# Fitting a nanobody to the helices and loop of a MerR family regulator

A surface that mixes greasy side chains with charged ones poses a double problem: a binder has to cover the hydrophobic patches while giving partners to the polar groups it shields from water. The target here, a MerR family transcriptional regulator from Pseudomonadota, offered such a site, built from helices and an adjoining loop. All structures and binding effects below were computed, not measured, and may be mistaken.

The target, possibly one domain of the protein: MQIGQLIARSGASAKAIRLYESRGLLGPVPRRGTYRCYDMSHLERLLLIRQAQSVGFSLAELEPLLRGVDTPDWALLRQHLQAKRQAVRAELVRLRRLDARLGEVDEEIARCLADTARADDVLCNTSAPSVA

The starting nanobody: QVQLVESGGGLVQAGGSLRLSCAASGAGVTFYFMTWFRQAPGKEREFVAAVLLFLGTTTYLPSVKGRFTISRDNAKNTVYLQMSSLKPEDTAVYYCGGTEFSKSPKSKRKTYWGQGTQVTVSS

Structure prediction before any mutation:
Amino acid sequence: MQIGQLIARSGASAKAIRLYESRGLLGPVPRRGTYRCYDMSHLERLLLIRQAQSVGFSLAELEPLLRGVDTPDWALLRQHLQAKRQAVRAELVRLRRLDARLGEVDEEIARCLADTARADDVLCNTSAPSVA
Amino acid sequence: QVQLVESGGGLVQAGGSLRLSCAASGAGVTFYFMTWFRQAPGKEREFVAAVLLFLGTTTYLPSVKGRFTISRDNAKNTVYLQMSSLKPEDTAVYYCGGTEFSKSPKSKRKTYWGQGTQVTVSS
Repeated sequence: MQIGQLIARSGASAKAIRLYESRGLLGPVPRRGTYRCYDMSHLERLLLIRQAQSVGFSLAELEPLLRGVDTPDWALLRQHLQAKRQAVRAELVRLRRLDARLGEVDEEIARCLADTARADDVLCNTSAPSVA
Repeated sequence: QVQLVESGGGLVQAGGSLRLSCAASGAGVTFYFMTWFRQAPGKEREFVAAVLLFLGTTTYLPSVKGRFTISRDNAKNTVYLQMSSLKPEDTAVYYCGGTEFSKSPKSKRKTYWGQGTQVTVSS
């Protein structure tokens, strides 16, 4: 197939396909005259690369998994996936803590608004700004 | 001795639907990439659809996108092609293909092909 069919079927741009080829991620791409001839192995590889990038793999990470081999290194890919899951889990903990902090601020404001008739809450009574 | 066997072809009126099946027979081979091709008389073999095992990523020939759906059984030994809104130009022999999942990165890529099933769409 020509590059136009590969673009349509993979969703990758011509620039991306040429980059993957230059990095050795697609394997050998034969030519007919001036045109590259792609086959199903190239489409399979493109779909795999695209899927891996959608879950956060860089091309640098994919090179040792795919360059120069007919079969992806599934065990090494799994190790990288586990590491990415750990990083995502750490970020979820951070975001959960941020959400809890935002909830605390929201509740404090709500109490101040509900307690507008109450005197002597220092936070609610000291909100007047000093402007020049 | 793994064989891919297509079934579900036949004669259908334009606008109709068919569901093709492709089952692996023989030793327990796992496929991580499964495809459908078709070949009409006097034409080159044409890619129709593919599915990757992981996350179920699919792709389609543009002329069938929205009409055909490739899917996979949870057992991962069977792939389906649900065809709807069939047109006379969809008439072809439909072939199933699969790429073997291998644990060793030094192994050669192995692909398997079925013998095909005829789909005929009458106007």

Residues were numbered sequentially along each chain, without an antibody scheme. In the starting model, binder Tyr32, Thr99 and Arg109 surrounded target Glu44, while binder Phe33, Phe37 and Phe47 covered target Met40. CDR2 lay near target Leu47 and Gln51, and CDR3 followed the target loop leading to Trp74.

## The helical face and its neighbouring loop

The first design, F33R/P105D, was predicted to be severely damaging. In CDR1, Phe33 had rested against target Met40, Glu44 and Leu47, and in CDR3, Pro105 against target Asp73. The variant could not be placed reliably on the target. Burying arginine among hydrophobic residues and setting aspartate beside an acid were both plausible causes. The starting sequence was kept.

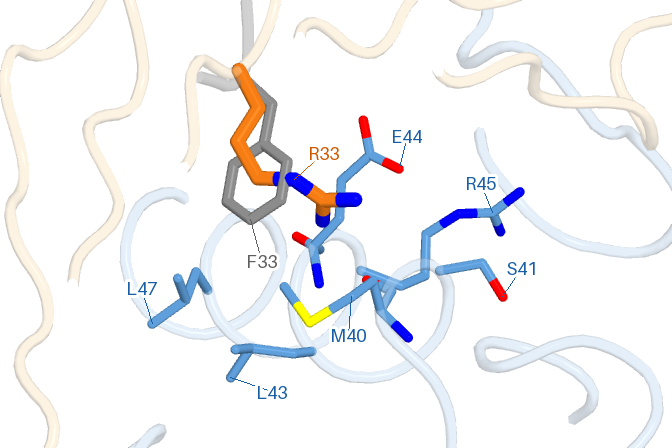
F33R, overlaid on the earlier pose near target Met40, Glu44 and Leu47, with the old side chain gray, the new one orange and target residues blue. In every panel, a dashed line is a polar contact in that particular model; the discussion ignores those that don't recur across predictions.

L55F/S104D was predicted to be advantageous and became the best design so far. In CDR2, Leu55 had reached only target Gln51, whereas phenylalanine also covered Leu48 and Ala52. Binder Leu52 gained contact with target Leu48, although binder Phe54 lost its backbone hydrogen bond to Gln51. CDR3 position 104 only grazed target Thr71 before and after, so the broader hydrophobic cover was the likelier explanation, though it was not tested alone.

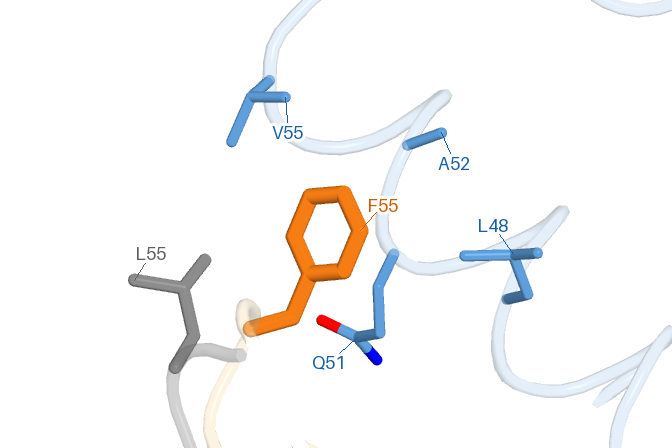
L55F beside target Leu48, Gln51, Ala52 and Val55.

For L52Y/F101H, the predicted effect was negative, and the pair was dropped. Binder Leu52 had touched target Leu47 and Leu48. Tyrosine kept these, reached Glu44 and Trp74, and hydrogen-bonded to the Glu44 backbone. In CDR3, histidine met Trp74 as Phe101 had. However, binder Tyr32 lost its packing against target Glu44, and binder Arg109 against target Asp70. The tyrosine may have crowded its neighbours, or the more polar histidine may have suited tryptophan less well.

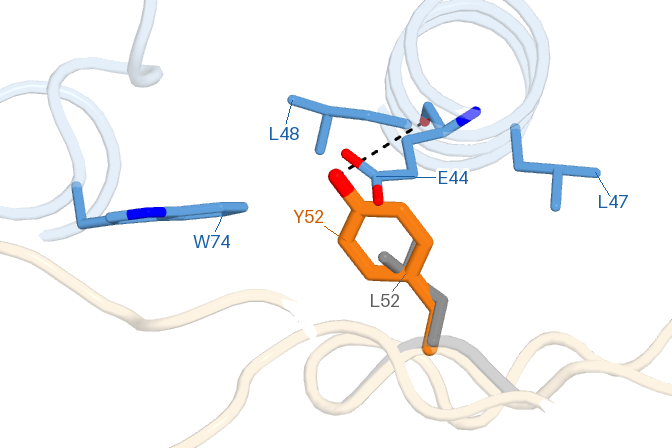
L52Y among target Glu44, Leu47, Leu48 and Trp74.

S102I/S107I was predicted to be tolerated, with no real gain, and was not retained. In CDR3, Ile102 leaned on target Thr71, which serine had only brushed. Ile107 kept its backbone hydrogen bond to Thr71 but lacked the hydroxyl for the side-chain bond. New packing may have offset the lost polar contact.

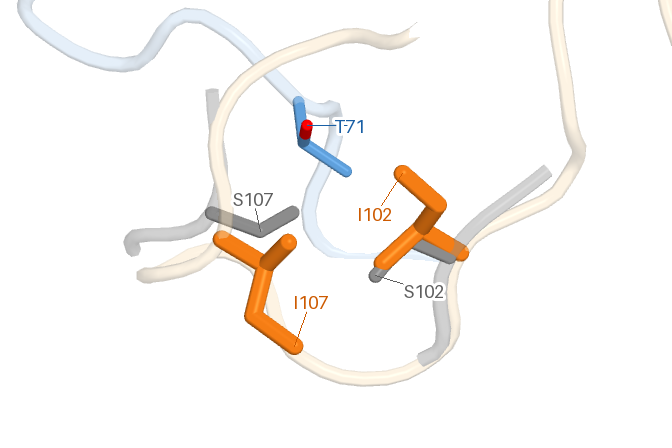
S102I/S107I around target Thr71.

## Around target Met40 and Trp74

T35S/F54P had a positive predicted effect, and both mutations were carried forward. In CDR1, the smaller Ser35 drew back from target Met40, while in CDR2, proline preserved the contact that Phe54 had made with target Trp74. Binder Tyr32 stopped packing against target Glu44. These contacts did not explain the gain, though proline may have steadied CDR2 by restricting its backbone.

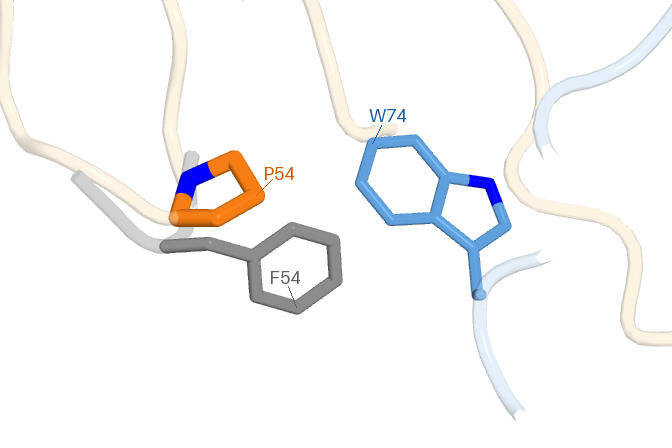
F54P next to target Trp74.

With S102G/P105F, the predicted effect was neutral, so the best design so far stood. Gly102 gave up serine's faint contacts, and Phe105 lay against target Val69 and Asp73 as proline had. Binder Phe101 gained a backbone hydrogen bond to target Trp74, while binder Ser107 lost its side-chain bond to target Thr71. Position 105 apparently had room for a larger nonpolar ring.

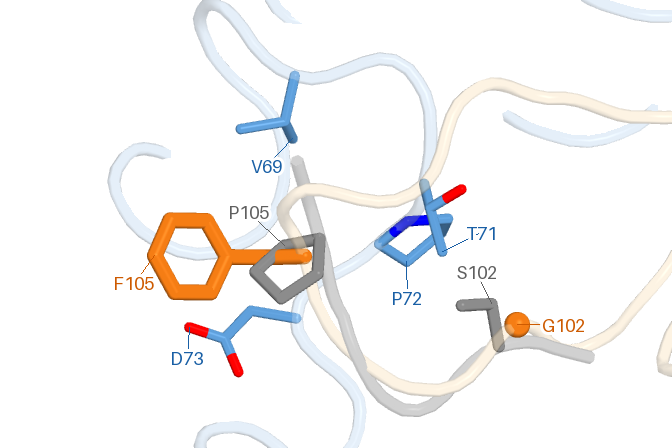
S102G/P105F along target Val69, Thr71, Pro72 and Asp73.

S35D/L52V was predicted to be strongly damaging and was discarded. The contacts hardly showed why: binder position 35 still skimmed target Met40, and Val52 met target Leu47 and Leu48 as leucine had. A carboxylate near methionine might have lost water without gaining a partner, or the shorter valine might have filled its space less snugly.

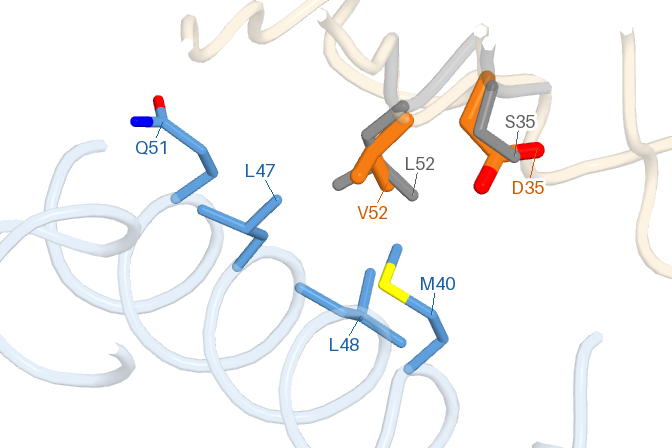
S35D/L52V with target Met40, Leu47, Leu48 and Gln51.

## CDR2 and target Gln51

The predicted effect of F55L/T57D/T59S was strongly negative, and none of these CDR2 mutations was kept. Returning to Leu55 gave up target Leu48 and Ala52. Asp57 exchanged threonine's hydrogen bond and packing with target Gln51 for a salt bridge to target Arg50. Ser59 still bonded to the backbone of target Arg9 and added contact with Leu43 and Leu47, but binder Pro54 left target Trp74. The new salt bridge, probably weakened by surrounding water, seemed unable to repay these losses.

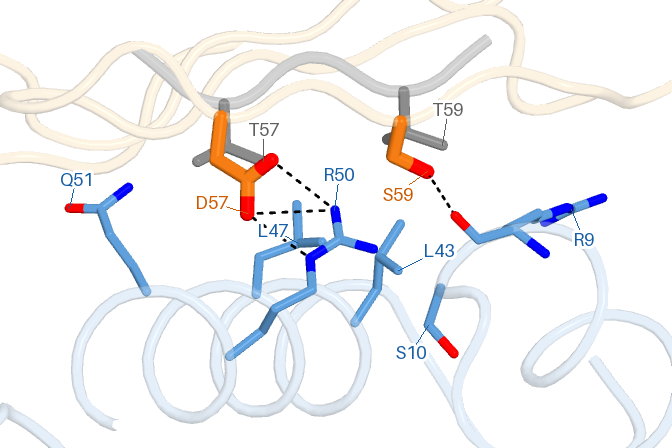
T57D/T59S near target Arg9, Leu43, Leu47, Arg50 and Gln51.

F55Y/S107D was predicted to be damaging and was set aside. Binder Tyr55 held on to target Leu48 and Gln51 but lost Ala52, perhaps because its hydroxyl fitted that nonpolar spot poorly. Binder Asp107 kept only the backbone hydrogen bond to target Thr71, and brought negative charge toward an already acidic loop. Either mutation could have been responsible.

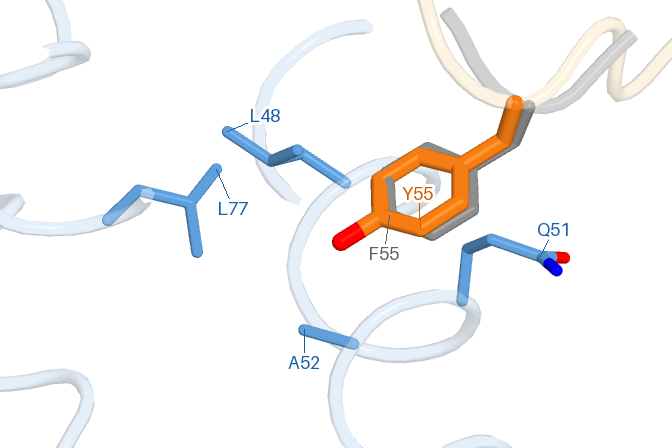
F55Y with target Leu48, Gln51, Ala52 and Leu77.

T57N/S107T gave a negative predicted effect and was not adopted. Binder Asn57 still lay against target Gln51, but its hydrogen bond went to the backbone of target Leu47 instead. Binder Thr107 kept the backbone bond to target Thr71 and, despite its hydroxyl, lost the side-chain one. Similar chemistry did not preserve the bonding geometry, which may have outweighed new packing elsewhere, such as binder Phe55 on target Leu77.

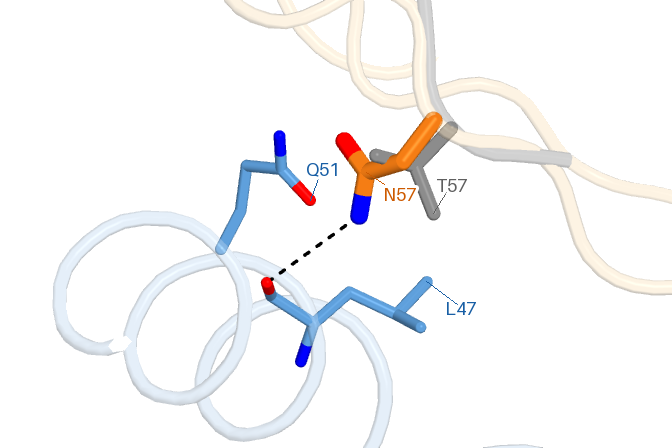
T57N beside target Leu47 and Gln51.

T57A/F101M/K106Y was predicted to be advantageous, making it the best design so far. Binder Ala57 touched target Gln51 without threonine's hydrogen bond, and Met101 took over phenylalanine's contact with target Trp74. Binder Tyr106 settled on target Val69, where lysine had found no lasting partner.

The hydrogen bonds along CDR3 also shifted. Binder Ser107 released target Thr71, binder Asp104 gained a backbone bond to it, and the backbone of binder Pro105 paired with that of target Asp70. A better fit to the loop was a reasonable inference, but no single mutation could be credited.

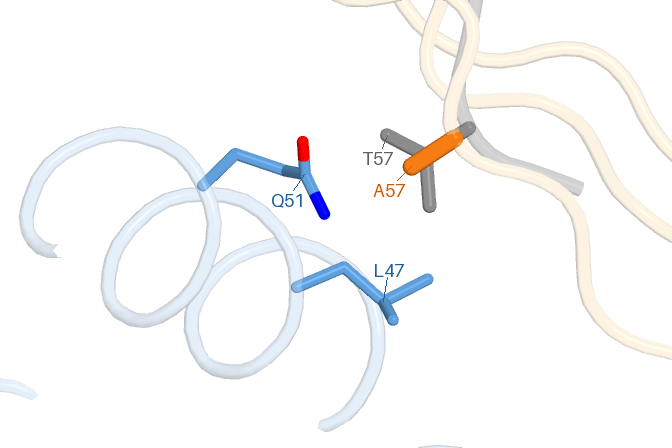
T57A beside target Leu47 and Gln51.

## The target's Leu47 patch and Thr71 loop

For L52M/D104R, the predicted effect was negative, and neither mutation was kept. Binder Met52 retained target Leu47 and Leu48 but traded Gln51 for Glu44. Binder Arg104 lost the backbone bond to target Thr71 and found no stable replacement, despite the acids nearby. Its neighbour Pro105 lost target Val69 and its backbone bonds to Asp70 and Thr71, suggesting that CDR3 had loosened from the loop.

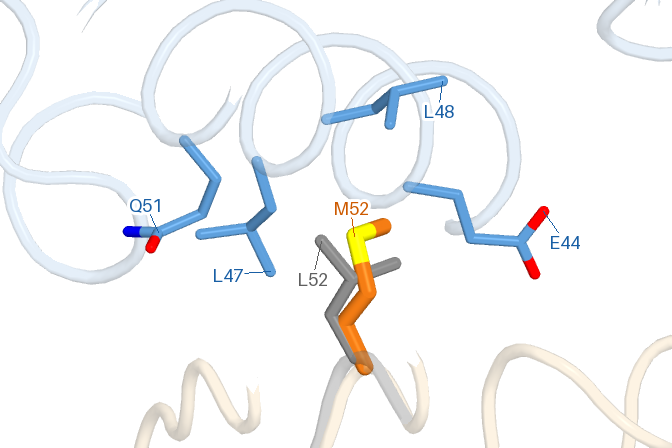
L52M among target Glu44, Leu47, Leu48 and Gln51.

T59S/S102N was predicted to be tolerated, which left the best design so far unchanged. Binder Ser59 made the same hydrogen bond to the target Arg9 backbone as threonine, hinting that the methyl group mattered little. Binder Asn102, like serine, only brushed target Thr71, Pro72 and Trp74.

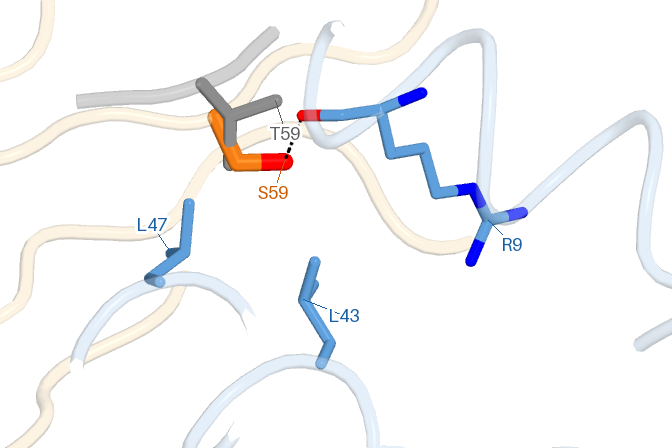
T59S near target Arg9, Leu43 and Leu47.

Y32I/L52F/P105A had a strongly negative predicted effect and was dropped. No trustworthy binding arrangement emerged, so only the old contacts offered clues. Binder Tyr32 had hydrogen-bonded to target Glu44, which isoleucine's side chain could not do. Binder Leu52 had fitted against target Leu47, Leu48 and Gln51, where phenylalanine might have been too bulky. Alanine lacked the ring that probably helped binder Pro105 align with the target loop.

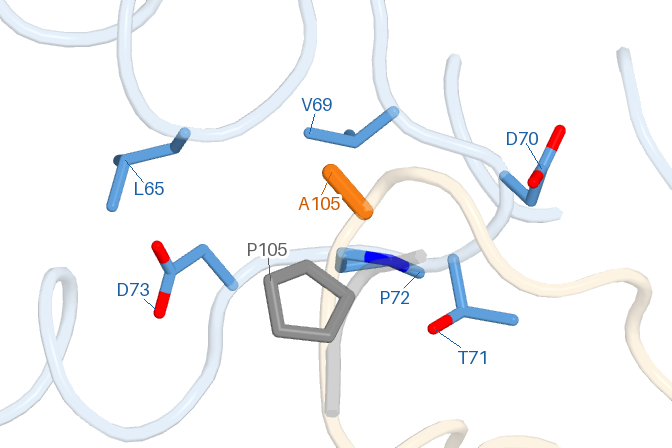
P105A, overlaid on the earlier pose beside target Val69, Asp70, Thr71 and Asp73.

F33I/P105D/S107I was predicted to be severely damaging and was not retained. Here too, the binder's placement was uncertain. Binder Phe33 had spanned target Met40, Leu43, Glu44 and Leu47, and binder Pro105 had held the target loop. Binder Ser107 had made only glancing contact, and S107I had been tolerated in an earlier pair. Suspicion therefore fell on the other mutations, but loss of Phe33 was never separated from P105D.

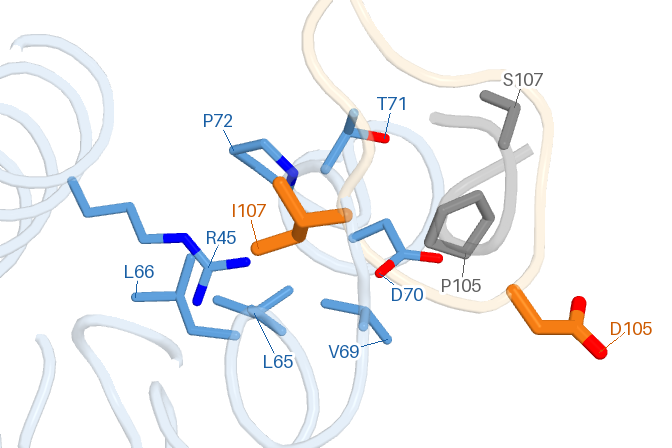
P105D/S107I, overlaid on the earlier pose near target Val69, Asp70, Thr71 and Pro72.

## The whole interface

The best design overall carried T35S/F54P/L55F/T57A/F101M/S104D/K106Y. It was predicted to be strongly advantageous relative to the start, and its interface was modelled with confidence.

Its sequence: QVQLVESGGGLVQAGGSLRLSCAASGAGVTFYFMSWFRQAPGKEREFVAAVLLPFGATTYLPSVKGRFTISRDNAKNTVYLQMSSLKPEDTAVYYCGGTEMSKDPYSKRKTYWGQGTQVTVSS

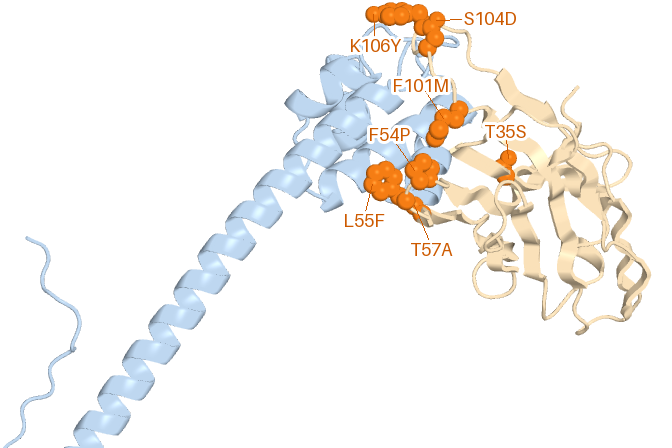
The final complex, with the target pale blue, the binder pale orange and side chains that differ from the start as orange spheres.

On the helical face, the predictions favored hydrophobic cover around a well-partnered acid. Binder Phe33, Phe37 and Phe47 enclosed target Met40, while the hydroxyls of binder Tyr32 and Thr99 and the charge of Arg109 met target Glu44. Of these binder positions, only 32 and 33 were ever varied. In CDR2, the favored combination was leucine at 52, proline at 54, phenylalanine at 55, a small residue at 57 and a hydroxyl at 59.

In CDR3, the predictions favored a nonpolar side chain at 101 against target Trp74, an aromatic one at 106 against target Val69, and backbone bonds from Asp104 and Pro105 to the target loop. Binder position 102 accepted varied residues. The changes to avoid, with the caveat that each came alongside other mutations, were removing the binder's rings at 32 or 33, replacing Leu52 or Phe55, and placing aspartate at 35, 57, 105 or 107.